Biochemist: The target is a bacterial YdhG-like domain-containing protein: MAKNKTTETTDSVTDFINAVEDQAKRNDAFELLKIMQEETGFEPKMWGPAIIGFGSYDYKYDSGHEGSAPLAAFSPRKAAISLYCYTPENREELLLKLGKHKSGKGCIYIKKLADIDLEILKKIISLSVENLNKLYPKNKT

The starting binder is a nanobody: QLQLVESGGGLVQAGGSMRLSCAASRNIDEFLAGWHRQAPGKQRELVAKIFDGSTDYADSVKGRFTISRDNTKNTVYLQMNSLKVEDTAVYYCAAGEGLPQFDYWGQGTQVTVSS

In silico complex, binder last:
């Protein structure tokens, strides 16, 4: 079945993590799954073929085009574990305290959980949920 | 740093086809990549995006345009078929490390569709 956009799916998160070839990365992915589930209060879901996401928000581009994304997410990739967390106001301070990582404008890359401070990681995850819920509140009647 | 350079634009007849290319200065296989366009006097709009193998298209181009990427060349493509005069615009390649933000932008390439 072809996929046309990134959304929540019913694919098994456990099956995805078990297919990660590197055992250390697989173990870290299970631990990160637990950490993110505990910090966010959401059940993990597959977002496309490789992203494990927690919660969701709806975004809208200036042109009116809409989509959905997780409030916090990660992906055990070949070269690194990618962390998708939104912390614009505290980003520099948190990254200075996080431990060994690389970062871009929208993602944090780590080699292994042992390289980072898990309390800082938990803060990054919780702030992502808080910030995105504030920025993209769900308005329903 | 990530740099994006578009190519392949130009003049084409209505009903024709054109392929735009976007060369990235480094590997972006795991990035959000997309094409936006801006017609004269109009707001810039998302045309197509691809992230983690999933694609998404503006309604106005669905079924006519296809976004794809070549992992070996750090290149993102927009195949545009059945072109219409209203597809005339500057087309921008854009990328981001994840949804939904496009943080990296090319300079744009002009596409002109004549009747």
């Amino acid at each position: 079945m072809a996929k046309n956009k990134t959304t929540e799916t019913t694919d098994s998160v456990t099956d995805f993590i078990n297919a990660v070839e590197d055992q250390a990365k697989r173990n870290d992915a299970f631990e990160l799954l637990k950490i993110m589930q505990e910090e966010t209060g959401f059940e993990p879901k597959m977002w496309g073929p490789a992203i494990i996401g927690f919660g969701s928000y709806d975004y809208k581009y200036d042109s009116g085009h809409e989509g959905s994304a997780p409030l916090a997410a990660f992906s055990p990739r070949k070269a690194a574990i990618s962390l998708y967390c939104y912390t614009p106001e505290n980003r520099e301070e948190l990254l200075l305290k996080l431990g060994k990582h690389k970062s871009g404008k929208g993602c944090i890359y780590i080699k292994k959980l042992a390289d980072i401070d898990l309390e800082i990681l938990k803060k990054i995850i919780s702030l992502s949920v808080e910030n995105l819920n504030k920025l993209y509140p769900k308005n329903k009647t | 740093q990530l740099q994006l350079v578009e190519s392949g634009g130009g003049l084409v007849q209505a009903g024709g086809s054109m392929r735009l290319s976007c060369a990235a200065s480094r590997n972006i296989d795991e990035f959000l990549a997309g094409w936006h366009r801006q017609a004269p006097g109009k707001q810039r709009e998302l045309v197509a995006k691809i992230f983690d193998g999933s694609t998404d298209y503006a309604d106005s181009v669905k079924g006519r345009f296809t976004i794809s990427r070549d992992n070996t060349k750090n290149t993102v493509y927009l195949q545009m078929n059945s072109l219409k005069v209203e597809d005339t615009a500057v087309y921008y390649c854009a990328a981001g490390e994840g949804l939904p933000q496009f943080d990296y932008w090319g300079q744009g390439t002009q596409v002109t569709v004549s009747s």

With both chains numbered sequentially, rather than by an antibody scheme, where do they meet?

Structural biologist: All structures and binding effects here are computed, and none is measured. The nanobody's CDR2 meets target R77, H65 and the N-terminal loop, while CDR3 reaches target G104 to C107. Both CDRs contact target Y59 and Y61, and the framework touches target Y61, D62 and H65. Each trial is compared with the reference, the best design so far.

Biochemist: What does the substitution E97→L in CDR3 do?

Structural biologist: It gives a large predicted loss. Binder E97 lies against target G104, G106 and C107 and hydrogen-bonds to the backbone of K105 and G106. With leucine, the complex cannot be placed reliably. Its side chain cannot make those bonds, which may be the reason.

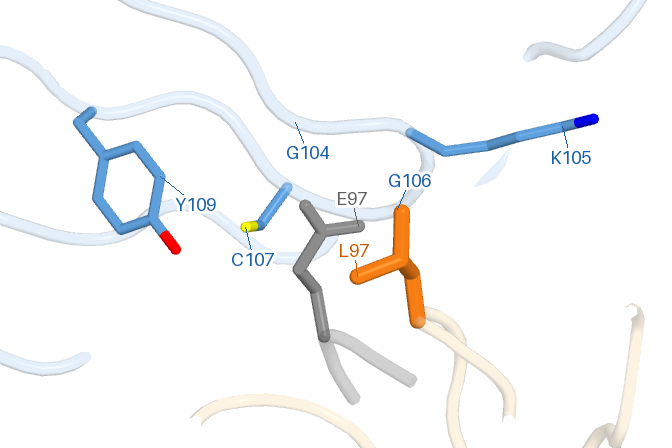
E97→L near target G104 to C107 and Y109, with the old side chain gray, the new one orange and target residues blue. Each close-up shows one of several predicted models, with close polar atoms joined by dashes; the description keeps to bonds found in a majority of the models.

Biochemist: And F31→W, in CDR1?

Structural biologist: That is expected to help, and it becomes the reference. Either ring only grazes target Y109, but binder E97 now rests against that tyrosine, so the benefit may be indirect.

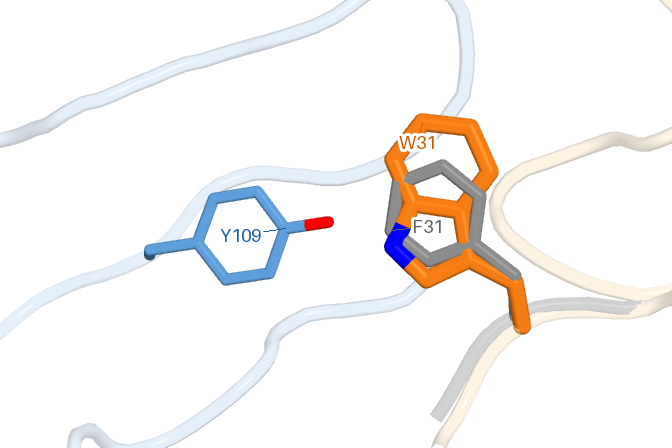
F31→W beside target Y109.

Biochemist: What about D52→L, in CDR2?

Structural biologist: Predicted binding is weaker. Binder D52 touches target P49, hydrogen-bonds to the A50 backbone and forms a salt bridge with R77. Leucine trades these for packing against target A50 and I51, which apparently cannot replace the polar interactions. Binder Q43 also loses its packing against target D62, and binder E97 its contacts with target G106.

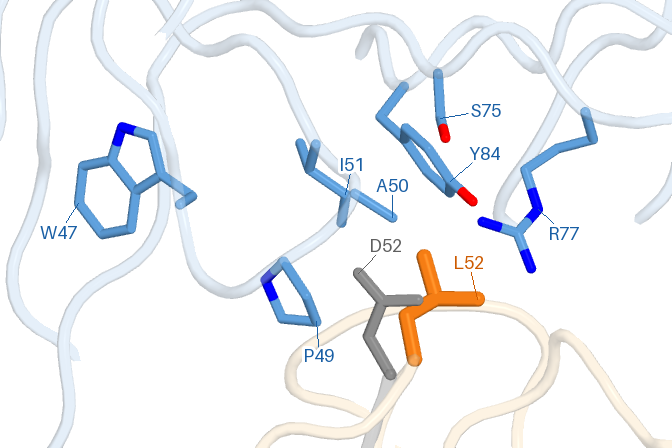
D52→L with target residues including P49, A50, I51 and R77.

Biochemist: How does the nanobody's Y57→M fare?

Structural biologist: Predicted binding is essentially unchanged, so tyrosine stays. Both side chains only brush target H65, suggesting that neither contributes much.

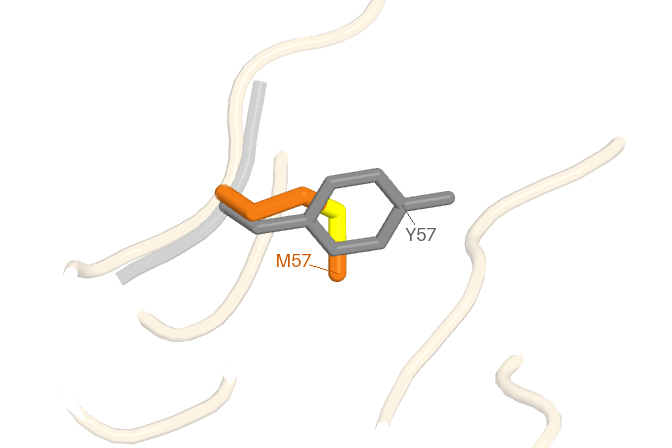
Binder Y57→M, with no target residue near enough to draw.

Biochemist: What happens with K49→F, in CDR2?

Structural biologist: It is expected to hurt badly. Binder K49 hydrogen-bonds to target Y59 and Y61. The variant has no dependable modelled arrangement to inspect, but a rigid ring with no hydrogen-bond donor is probably a poor substitute for lysine's flexible reach and amino group.

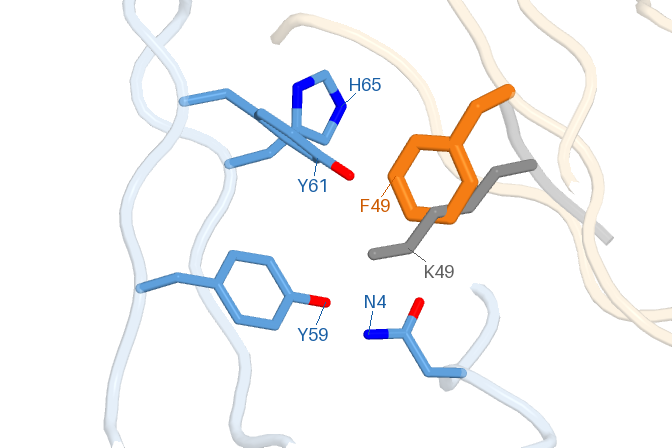
K49→F near target N4, Y59, Y61 and H65.

Biochemist: And reversing a CDR2 charge, with D56→K?

Structural biologist: Predicted binding is much weaker. Binder D56 touches and hydrogen-bonds to target H65, whereas lysine finds no lasting partner and the nanobody shifts. Binder K49 exchanges its bond to target Y61 for one to H65. Binder L46 leaves target Y61 and gains a backbone bond with S63, while binder Q43 loses its packing against target D62. One substitution can rearrange contacts well beyond its own.

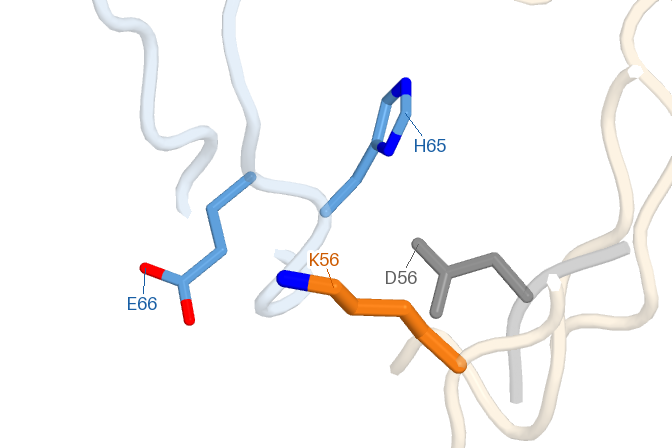
D56→K beside target H65 and E66.

Biochemist: What about D56→N at the same position?

Structural biologist: That is also a large predicted loss. Asparagine is about the size of aspartate, yet hardly contacts target H65, and binder Q43 again loses packing against target D62. The charged carboxylate may be what secures the hydrogen bond in a side chain of this shape.

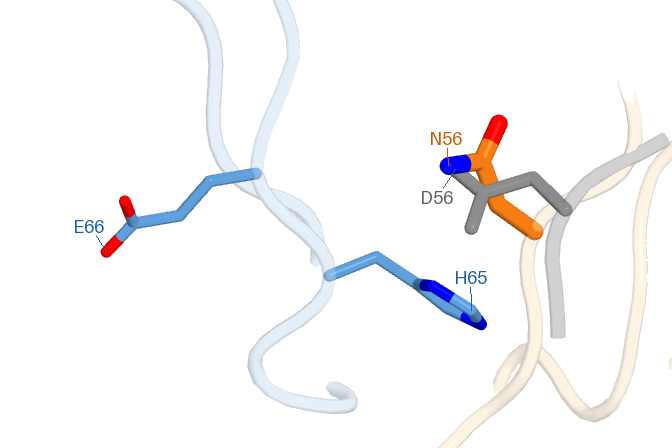
D56→N beside target H65 and E66.

Biochemist: What does E30→D do in CDR1?

Structural biologist: It leaves predicted binding about level and is not kept. Glutamate lies against target R77. The shorter aspartate keeps that contact and adds a salt bridge, with no evident overall benefit.

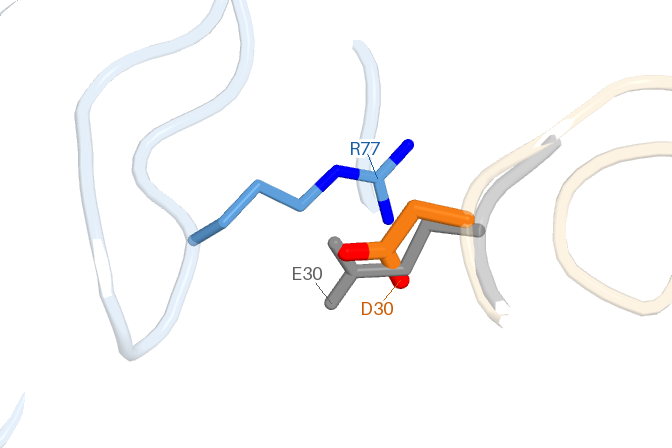
E30→D beside target R77.

Biochemist: How does D52→Y turn out?

Structural biologist: It is expected to hurt greatly. Tyrosine still touches target P49, but loses the A50 backbone bond and replaces the R77 salt bridge with a hydrogen bond. Binder F51 gains contact with target T6, while binder K49 loses its bond to target Y61 and binder Q43 its packing against target D62. Together with the leucine trial, this suggests that a small acid suits the position.

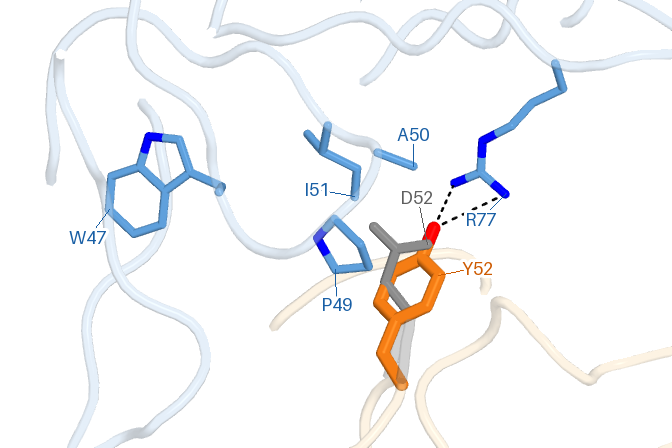
D52→Y among target W47, P49, A50, I51 and R77.

Biochemist: And D103→M, in CDR3?

Structural biologist: That is a predicted loss. Both residues lie against target K105, so the contacts alone don't explain it. An acid may simply complement the lysine's positive charge better than neutral methionine does.

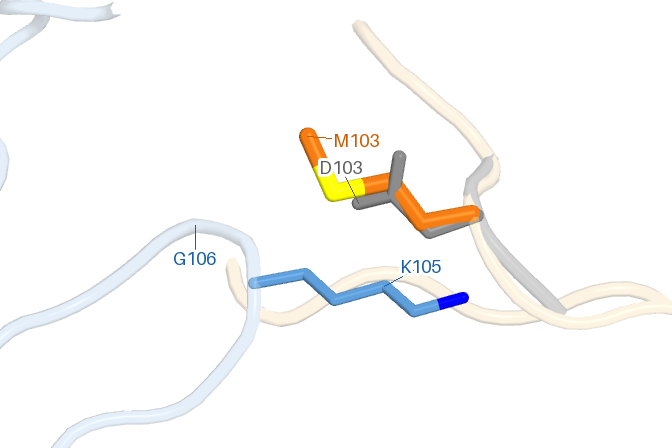
D103→M near target K105 and G106.

Biochemist: What comes of S54→P, in CDR2?

Structural biologist: Predicted binding is stronger, so it joins F31→W in the reference. Serine has no persistent target contact in the preceding reference, whereas proline settles against target P49. Binder L99 also gains contact with target A69. Proline's ring supplies a compact nonpolar surface and may steady the loop by restricting its backbone.

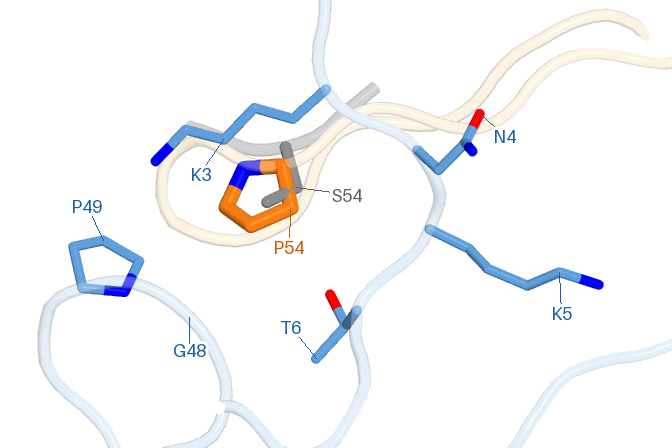
S54→P near target K3 to T6, G48 and P49.

Biochemist: With that proline in place, what does E30→D do?

Structural biologist: This time there is a large predicted loss, and glutamate stays. Aspartate again keeps the contact with target R77 and adds a salt bridge, and binder D52 even gains contacts with target A50 and I51. Those additions don't account for the result. A substitution that looks neutral in one background need not stay neutral in another.

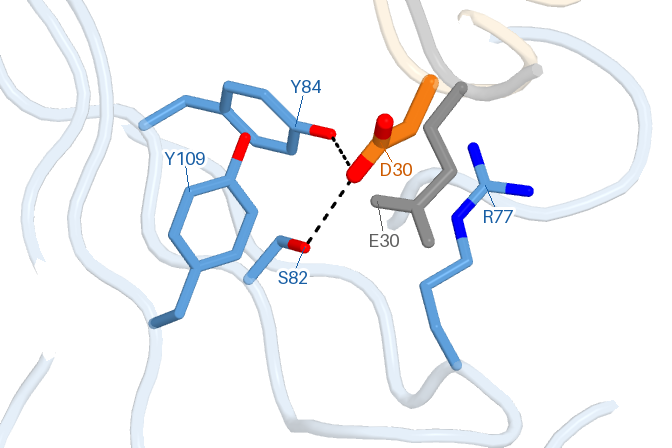
E30→D with target R77, S82, Y84 and Y109.

Biochemist: What about P100→V, in CDR3?

Structural biologist: It brings a predicted gain and is carried forward. Like proline, valine sits against target Y59 and Y61, with a hydrogen bond from its backbone to Y61. The differences lie elsewhere: binder L99 gains packing against target I51, P70 and Y84, although binder F51 loses target Y84 and binder E97 loses target G106. Removing proline's constraint may let the neighbouring leucine fit this largely nonpolar patch.

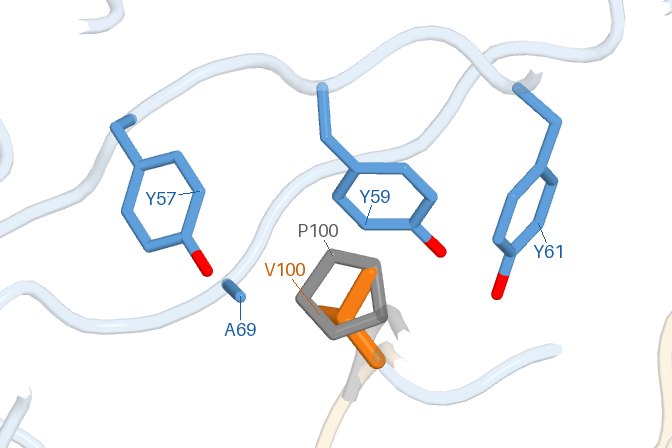
P100→V among target Y57, Y59, Y61 and A69.

Biochemist: How does D56→S compare with that reference?

Structural biologist: Predicted binding is weaker. Serine keeps a hydrogen bond to target H65 but loses aspartate's packing against H65 and K5. Target K5 also loses its contact with binder P54 and its backbone bond with binder T55. New contacts from binder L46 to target S63 and binder E97 to target C107 apparently don't compensate. A hydrogen bond alone seems insufficient here.

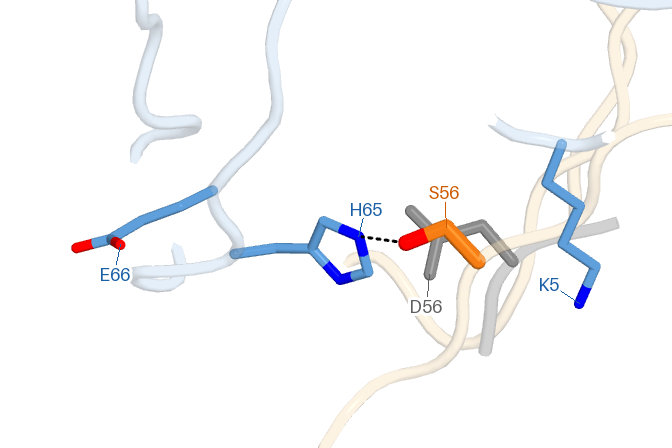
D56→S near target K5, H65 and E66.

Biochemist: And P54→H?

Structural biologist: It is expected to hurt, so proline remains. Proline touches target K5 and P49, while histidine touches G48 and P49. Binder T55 and D56 both lose their contacts with target K5, and binder L99 loses target I51. Proline may hold CDR2 in a shape that suits the target's N-terminal loop.

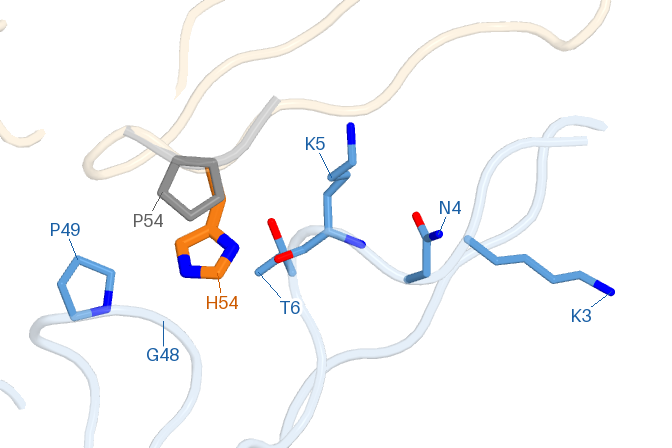
P54→H near target K3 to T6, G48 and P49.

Biochemist: Which design comes out best overall?

Structural biologist: The one carrying F31→W/S54→P/P100→V. Its predicted binding is much stronger than the starting nanobody's, and its interface is modelled with confidence. Its sequence is: QLQLVESGGGLVQAGGSMRLSCAASRNIDEWLAGWHRQAPGKQRELVAKIFDGPTDYADSVKGRFTISRDNTKNTVYLQMNSLKVEDTAVYYCAAGEGLVQFDYWGQGTQVTVSS

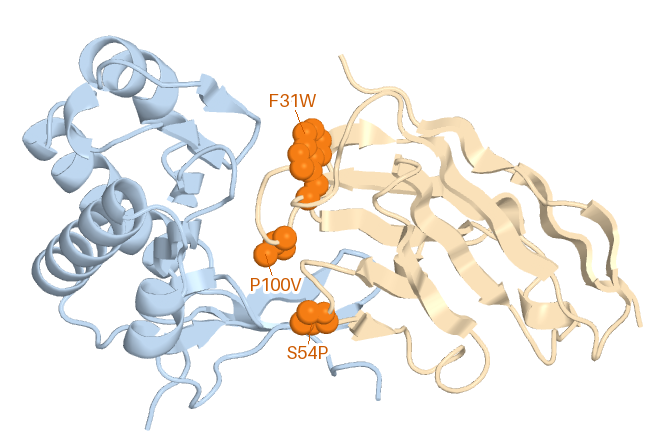
The final complex, with the target pale blue, the binder pale orange and the side chains of F31→W/S54→P/P100→V as orange spheres.

Biochemist: So what does this target want from a binder?

Structural biologist: The predictions favor keeping a set of charged binder residues: K49 to hydrogen-bond with target Y59 and Y61, D52 to pair with target R77, and D56 to engage target H65 and K5. In CDR3, they favor the acids E97, bonding to target Y109 and the K105 backbone, and D103, beside target K105.

Around these, they favor nonpolar side chains on the binder: tryptophan at 31 near target Y109, proline at 54 against target K5 and P49, and valine at 100 against target Y59 and Y61, with binder L99 reaching target I51, P70 and Y84.

They argue against replacing those charged residues with hydrophobic ones, neutralizing or reversing binder D56, putting histidine at 54, or shortening binder E30 once P54 is present. Even an extra salt bridge does not guarantee a predicted gain.